Q: The target is an RrF2 family transcriptional regulator from Sulfitobacter pacificus.

Target sequence: MQIDKFSDYALRVMMVLAVRSPQRASAREIAGVFGISENHVAKIATALVREGYVVSQRGRAGGLSLAIPAAEISVGALLRRIKSQPPVAECFAESGSCLIMPACGLRSPLKEAQEAFFAVLDGYSLADITKQQRALARLLPEPS

Starting minibinder: GNSSRRREALRLEILWYYIKFDLYVNIYKALKKLAKKTGNEAFYKAAKYIKKDIKEEAKILKSLLKKLESS

Folding the sequences together gives this model.
């Protein structure tokens, strides 16, 4: 159980925007930082804009920026929203009467583990993880 | 210059892996605690998978640090 690739890159995008705030960052710039395609960054940005975490501004002074203060962005909530569909919702829609979801016997324990995963992340804001990043940056080697 | 921006980009990536490592360690601890409290084998399995991922992320971080030292 882990953060999937899409969610991992979404958090990286958010980290970059938080560190560079109030300056905007382009998708090309962010793609260059993490060695991923501009198309992948664009798909991530679209999801983050849709969920209300990021503002995309067009034009020459354009780019991406945070829509909400970093201190108000819960990491756990962000990840839940960008994953979009819990498996439980699909089971409800399909059966309509499946309260325990018989075909999901193993899914119930897995759902609890997944929720524990997100509950730990609920204890972190975007500001929390970027402050820790800045503290660690002071300890990293720099070019002379 | 390009060299300066590449080093900054590499530093940000290294810092992301440090942060992710810390988050995963805390998730691992929470899952172990839940496994002990509930007796539910699924939490032990999840903790085992997270521990494996922590090890792989550590290898990536070491590689990135070597790359920074050579730049």
């Amino acid at each position: 159980m882990q953060i999937d690739k899409f969610s991992d890159y979404a958090l990286r995008v958010m980290m970059v925007l938080a560190v560079r705030s109030p300056q905007r960052a382009s998708a090309r710039e962010i793609a260059g930082v993490f060695g991923i395609s501009e198309n992948h960054v664009a798909k991530i940005a679209t999801a983050l804009v849709r969920e209300g975490y990021v503002v995309s501004q067009r034009g020459r002074a354009g780019g991406l920026s945070l829509a909400i203060p970093a201190a108000e962005i819960s990491v756990g909530a962000l990840l839940r929203r960008i994953k979009s569909q819990p498996p439980v919702a699909e089971c409800f829609a399909e059966s309509g009467s499946c309260l325990i979801m018989p075909a999901c016997g193993l899914r119930s324990p897995l759902k609890e583990a997944q929720e524990a995963f997100f509950a730990v992340l609920d204890g972190y804001s975007l500001a929390d993880i970027t402050k820790q990043q800045r503290a660690l940056a002071r300890l990293l080697p720099e070019p002379s | 210059g390009n060299s300066s921006r590449r080093r900054e980009a590499l530093r940000l990536e290294i810092l992301w892996y440090y942060i992710k490592f810390d988050l995963y360690v805390n998730i691992y601890k929470a899952l172990k605690k839940l496994a002990k409290k509930t007796g539910n084998e699924a939490f032990y399995k999840a903790a085992k998978y997270i521990k494996k991922d922590i090890k792989e992320e550590a290898k990536i971080l070491k590689s990135l640090l070597k790359k920074l030292e050579s730049s």

A: All structures and outcomes here come from computational prediction, not from an assay.

Q: The first mutant changes the binder's L to S at position 31, in helix 1, where leucine rests on the target's A113. What happens?

A: Predicted affinity is about the same, so the starting design remains the reference. Serine only grazes the target's V120. Contacts elsewhere both form and break, which may balance out.

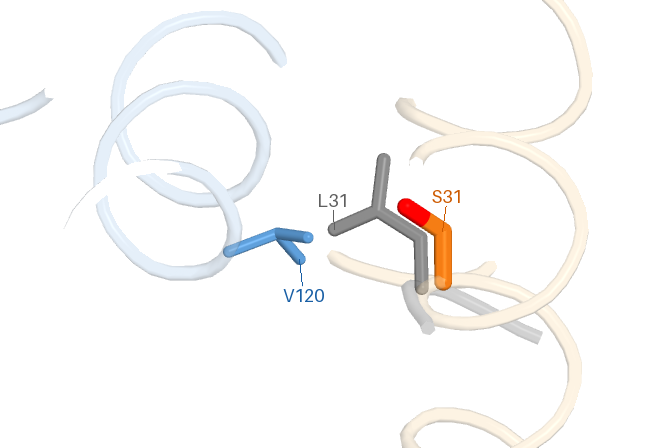
L31S near the target's V120, with the old binder laid onto the new pose, the old side chain gray, the new one orange and target residues blue. Throughout, dashed lines are the polar contacts of just the one model drawn; the discussion ignores those that don't recur across predictions.

Q: What about E to L at position 8, in helix 1, where glutamate has no consistent contact with the target?

A: The modelled interface deteriorates, and the mutant has no reliable placement on the target. A hydrophobic side chain may be unwelcome at an exposed position, but no contacts confirm that.

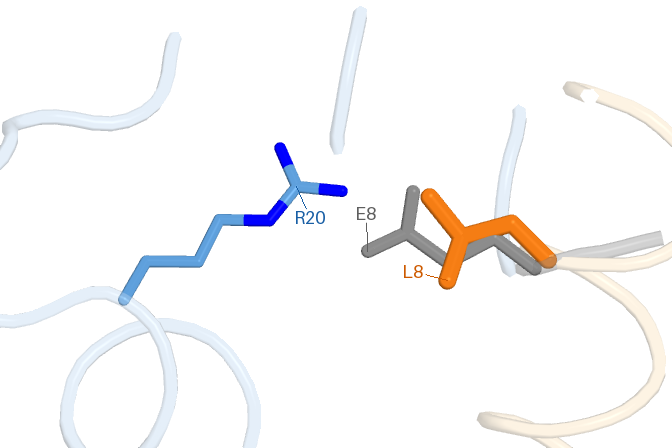
E8L laid onto the earlier design's pose, with the target's R20.

Q: In helix 2, the binder's I50 lies against the target's M1. How does I to K at position 50 fare?

A: Predicted affinity decreases, and the position of the bound binder becomes uncertain. Lysine plausibly brings a charge to a spot suited to nonpolar packing.

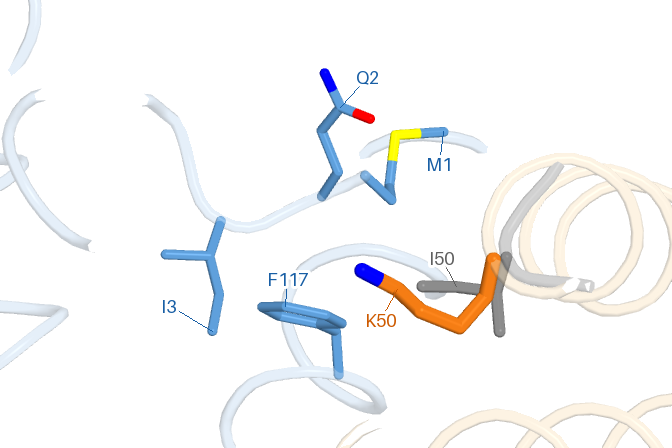
I50K with the target's M1, Q2, I3 and F117.

Q: And A to V at position 9, in helix 1, where alanine touches the target's V33?

A: The prediction hardly moves. Valine meets the same V33, so the extra bulk seems tolerated without adding anything.

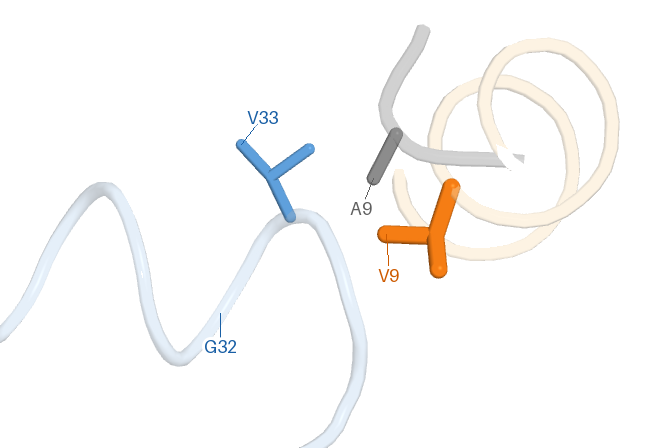
A9V with the target's G32 and V33.

Q: Back at the binder's E8, which has no lasting target contact, what does E to R at position 8 do?

A: Predicted affinity increases, and this mutant becomes the reference. Arginine finds no steady partner either, but the binder's I19, L31 and A46 gain contacts with the target's M15, A116 and A113, respectively. The effect looks indirect. Given the leucine result, this position may prefer a polar side chain, especially a positive one.

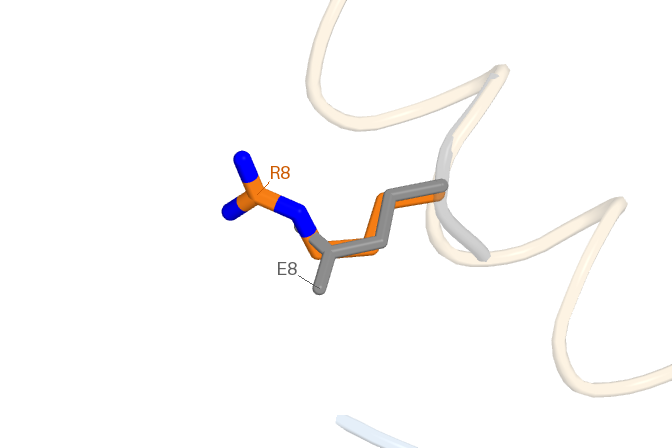
E8R, with the old binder laid onto the new pose and no target residue near enough to draw.

Q: Next come I to L at position 27 and F to Q at position 43. I27, in helix 1, sits against the target's F117, V120 and L121, and F43, in helix 2, against its A116. What is the result?

A: The pair performs much like the reference in silico and is not kept. Leucine retains the isoleucine's partners, glutamine only brushes A116, and the binder's E13 forms a salt bridge with the target's R12. Opposing effects could be hidden within the pair.

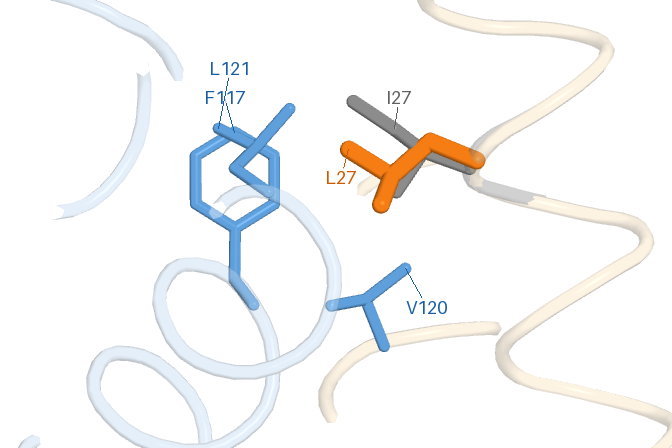
I27L with the target's F117, V120 and L121.

Q: What about I to A at position 27 alone, at that same patch of the target's F117, V120 and L121?

A: This mutant is predicted to bind more tightly and takes over as the reference. Alanine touches only F117, while the binder's L31 now reaches F117 too and its E13 pairs with the target's R12. A small side chain may let the helix settle more comfortably than isoleucine or leucine allows.

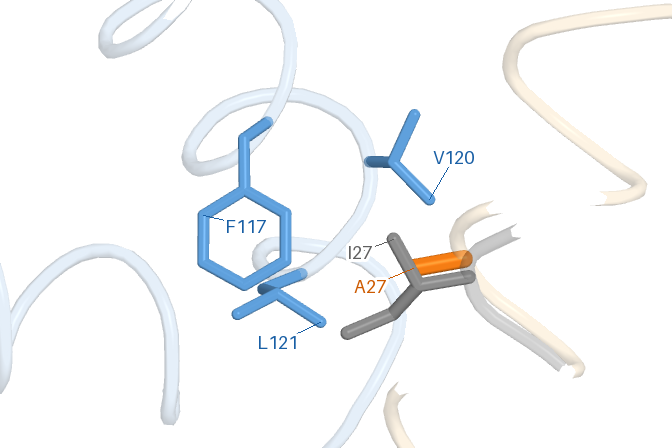
I27A with the target's F117, V120 and L121.

Q: The binder's N26, in helix 1, skims the target's Y124. What follows from N to K at position 26?

A: Predicted affinity is essentially unchanged, so asparagine stays. Lysine lies against Y124, as its long aliphatic stem allows, but the contact brings no evident benefit.

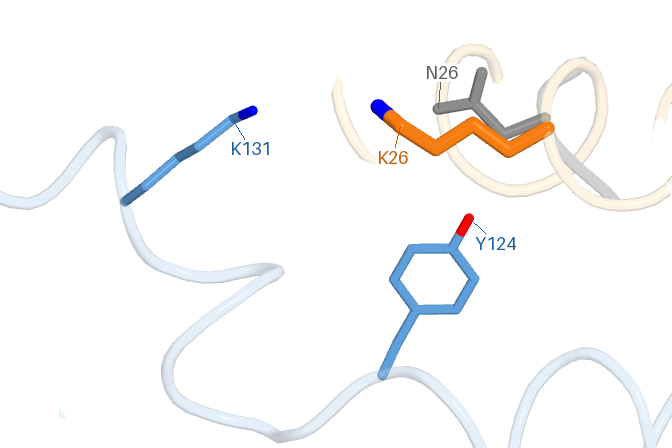
N26K with the target's Y124 and K131.

Q: And L to V at position 12, in helix 1, where leucine meets the target's V33 and L139?

A: The modelled interface holds level, and leucine is retained. Valine keeps those partners and adds the target's F34, suggesting that either hydrophobic side chain serves here.

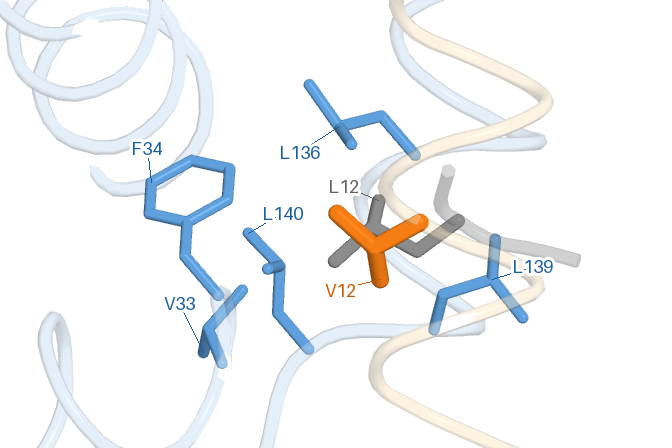
L12V with the target's V33, F34, L136, L139 and L140.

Q: In helix 2, the binder's A42 touches the target's E112. How does A to L at position 42 compare?

A: It underperforms in silico. Leucine still touches E112, but the binder's L15 loses the target's L139, and its L31 loses F117. The added bulk beside a charged residue may nudge the binder away from better packing.

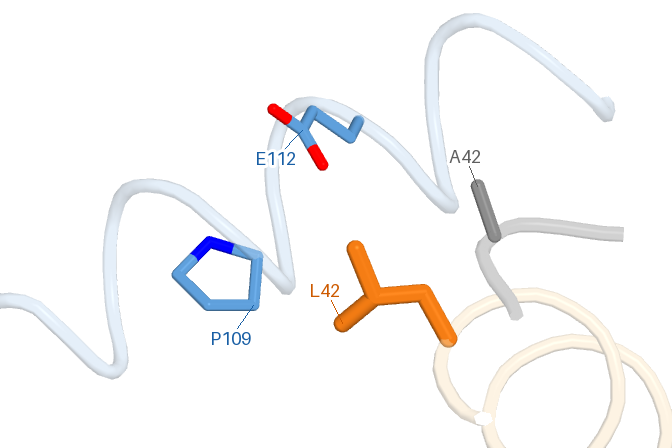
A42L with the target's P109 and E112.

Q: The binder's I50 now rests on the target's F117. What happens with I to G at position 50?

A: Predicted affinity is lower. Glycine makes no consistent target contact, and the binder's I19 parts from the target's M15. Removing the side chain probably costs hydrophobic packing, and glycine also tends to loosen helices.

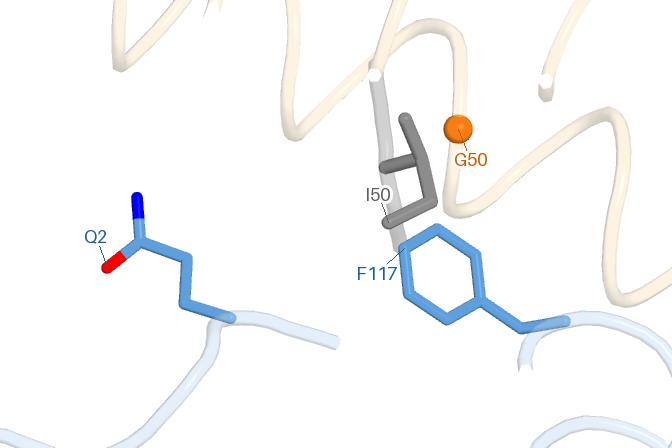
I50G with the target's Q2 and F117.

Q: Take D to F at position 22 with F to Y at position 43. D22, in helix 1, has no regular target partner, and F43 contacts the target's A116. How do they do?

A: The mutant is predicted to bind more weakly. F22 reaches the target's Y124, Y43 keeps A116, and the binder's L23 gains the target's I129. These contacts do not explain the decline, and neither substitution can be singled out.

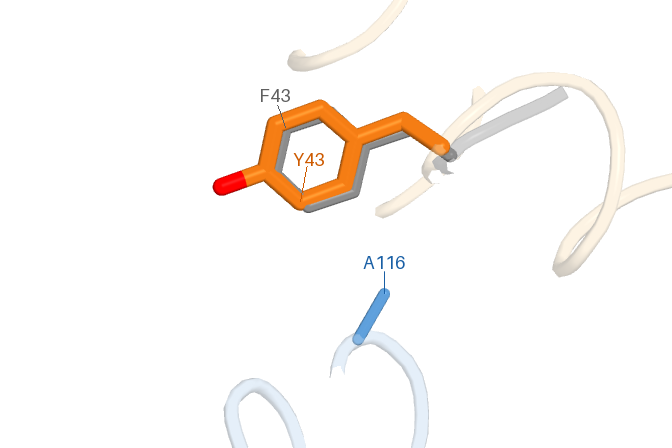
F43Y with the target's A116.

Q: Now F to Y at position 43, against the target's A116, comes with W to F at position 16. W16, in helix 1, hydrogen bonds to the target's D8 and presses against D8, L11, R12 and M15. What is the outcome?

A: The modelled interface improves, and both substitutions enter the reference. F16 gives up the hydrogen bond and sits among the target's R12, M15, F34 and L136, while Y43 stays on A116. The binder's Y18 and K20 gain packing with the target's Q132 and D8, respectively. The smaller ring may suit this largely hydrophobic pocket, though the credit belongs to the pair.

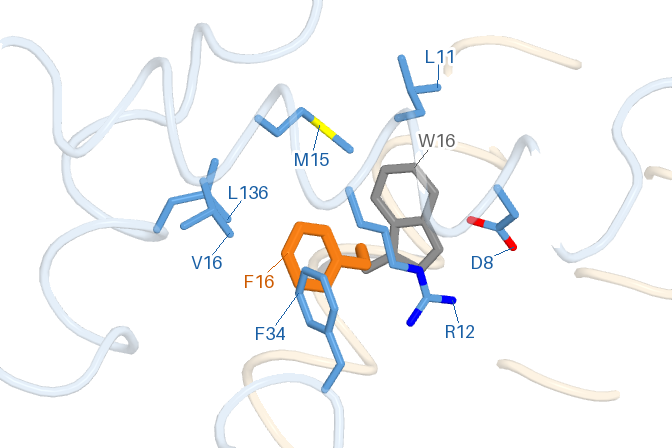
W16F with the target's D8, L11, R12, M15, V16, F34 and L136.

Q: What about L to Q at position 15, in helix 1, where leucine contacts the target's A135, L136 and L139?

A: Predicted affinity decreases. Glutamine keeps L136 and L139 but loses A135, and the binder's Y18 leaves the target's Q132. A polar amide is probably a poor match for this nonpolar surface.

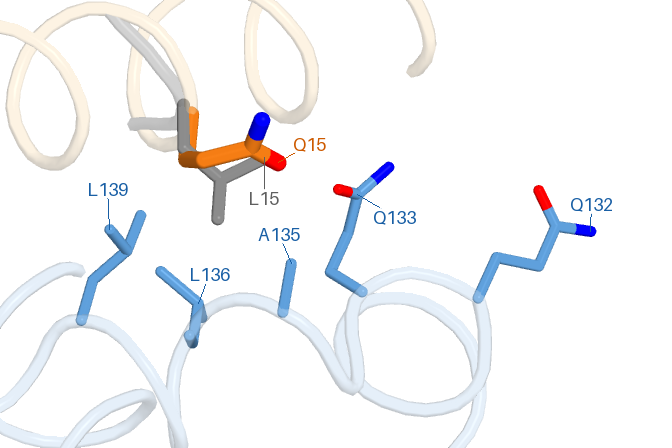
L15Q with the target's Q132, Q133, A135, L136 and L139.

Q: The binder's Y17, in helix 1, only just reaches the target's R12. What does Y to R at position 17 do?

A: It outperforms the reference in silico and replaces it. The new arginine sits near R12, a normally unfavorable meeting of like charges, and the binder's L15 loses the target's L139. The binder's K20 is no longer close to R12, which may offset some repulsion, but the contacts do not really account for the gain.

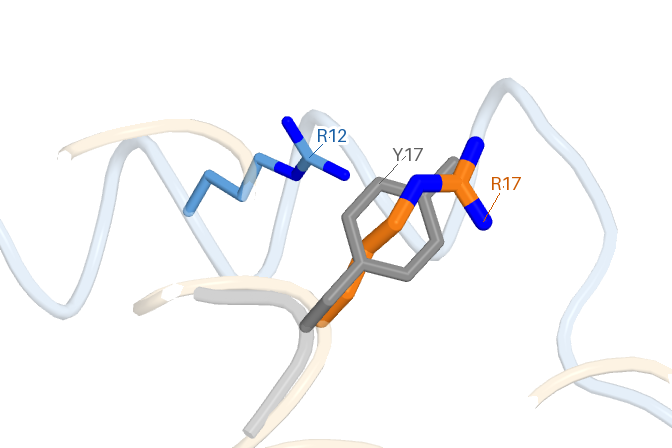
Y17R with the target's R12.

Q: And I to M at position 50, where isoleucine lies on the target's F117?

A: Predicted affinity is much lower. Methionine still touches F117, while the binder's Y49 loses the target's L110, a modest change for so large a drop. Since lysine and glycine also do worse, the position may need isoleucine's branched shape as well as its hydrophobicity.

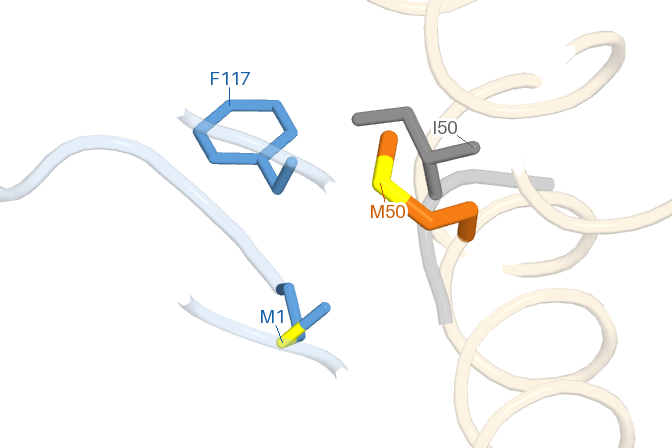
I50M with the target's M1 and F117.

Q: How about L to K at position 34, in helix 1, where leucine grazes the target's V120?

A: There is no appreciable change in predicted affinity, and leucine stays. Lysine touches V120 just as lightly, so this position is probably peripheral enough to accept a charge.

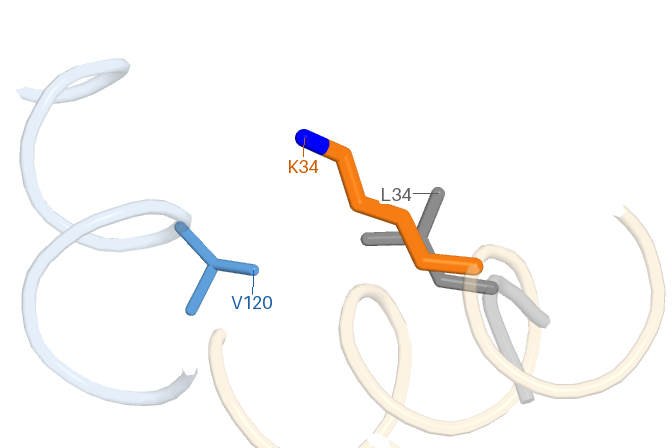
L34K with the target's V120.

Q: The binder's F16 nestles among the target's R12, M15, F34 and L136. What comes of F to L at position 16?

A: The modelled interface deteriorates. Leucine keeps the hydrophobic partners but loses R12. The binder's E13 also loses its salt bridge to R12, and its Y24 no longer hydrogen bonds to the backbone of the target's I3. Its L15 and L31 regain the target's L139 and F117, apparently without compensating. An aromatic ring, which both tryptophan and phenylalanine supply, may be needed to reach R12.

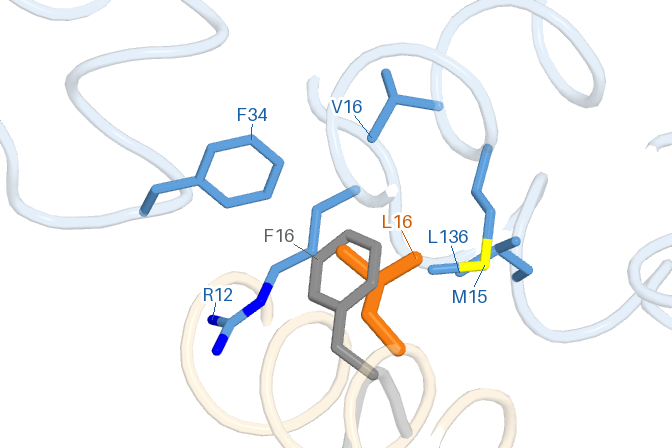
F16L with the target's R12, M15, V16, F34 and L136.

Q: What about D to F at position 22 with N to K at position 26? The binder's D22 has no steady partner, and its N26 skims the target's Y124.

A: The mutant is predicted to bind more weakly, although both new side chains rest on Y124. Lysine alone was neutral in an earlier reference, and both mutants containing F22 decline. That casts suspicion on F22, but it never appears alone.

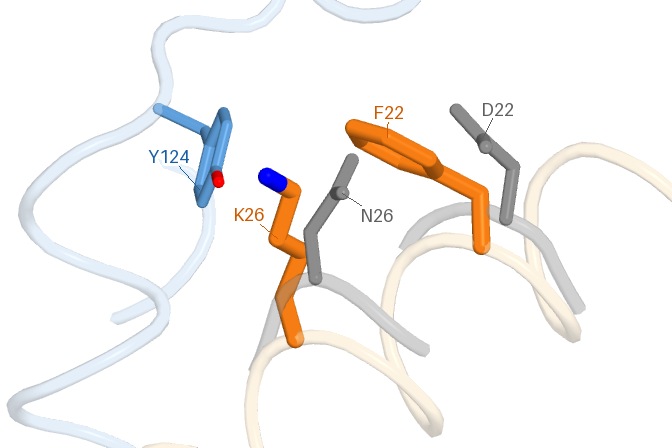
N26K and D22F with the target's Y124.

Q: Which design comes out best overall?

A: The reference carrying E to R at position 8, W to F at 16, Y to R at 17, I to A at 27 and F to Y at 43. Its predicted affinity is far higher than the starting design's, and its interface is modelled with confidence.

Final sequence: GNSSRRRRALRLEILFRYIKFDLYVNAYKALKKLAKKTGNEAYYKAAKYIKKDIKEEAKILKSLLKKLESS

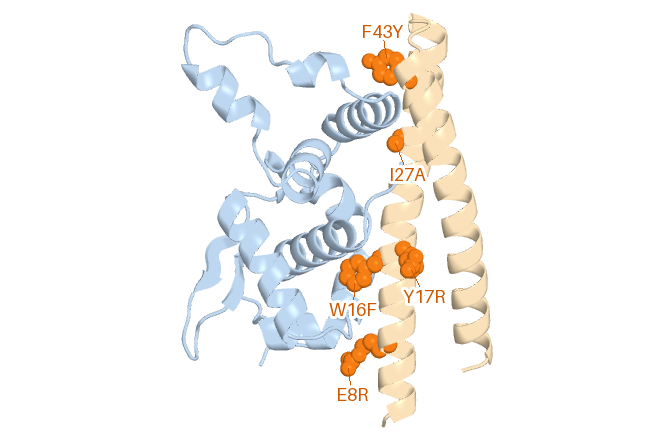
The final complex, with the target pale blue, the binder pale orange and side chains that differ from the start as orange spheres.

Q: What does this target want from a binder?

A: The predictions favor well-fitted hydrophobic packing along helix 1, supported by helix 2. They favor an aromatic ring at binder position 16 against the target's R12, M15, F34 and L136, leucine at 15 on its A135 and L136, and leucine or valine at 12 near its L139. Around the target's F117, they favor a small alanine at 27 and isoleucine at 50.

In the final model, polar contacts supplement this packing. The binder's E13 and K20 form salt bridges with the target's R12 and D8, and its Y24 and D53 hydrogen bond to the backbone of the target's I3 and Q2, respectively, though none of these positions is varied. Arginine is favored at binder positions 8 and 17 for unclear reasons, while 9, 26, 31 and 34 tolerate the substitutions tried.

The predictions argue against leucine at binder positions 8, 16 or 42, glutamine at 15, lysine, glycine or especially methionine at 50, and probably phenylalanine at 22. They favor side chains that fit over those that simply touch more of the target.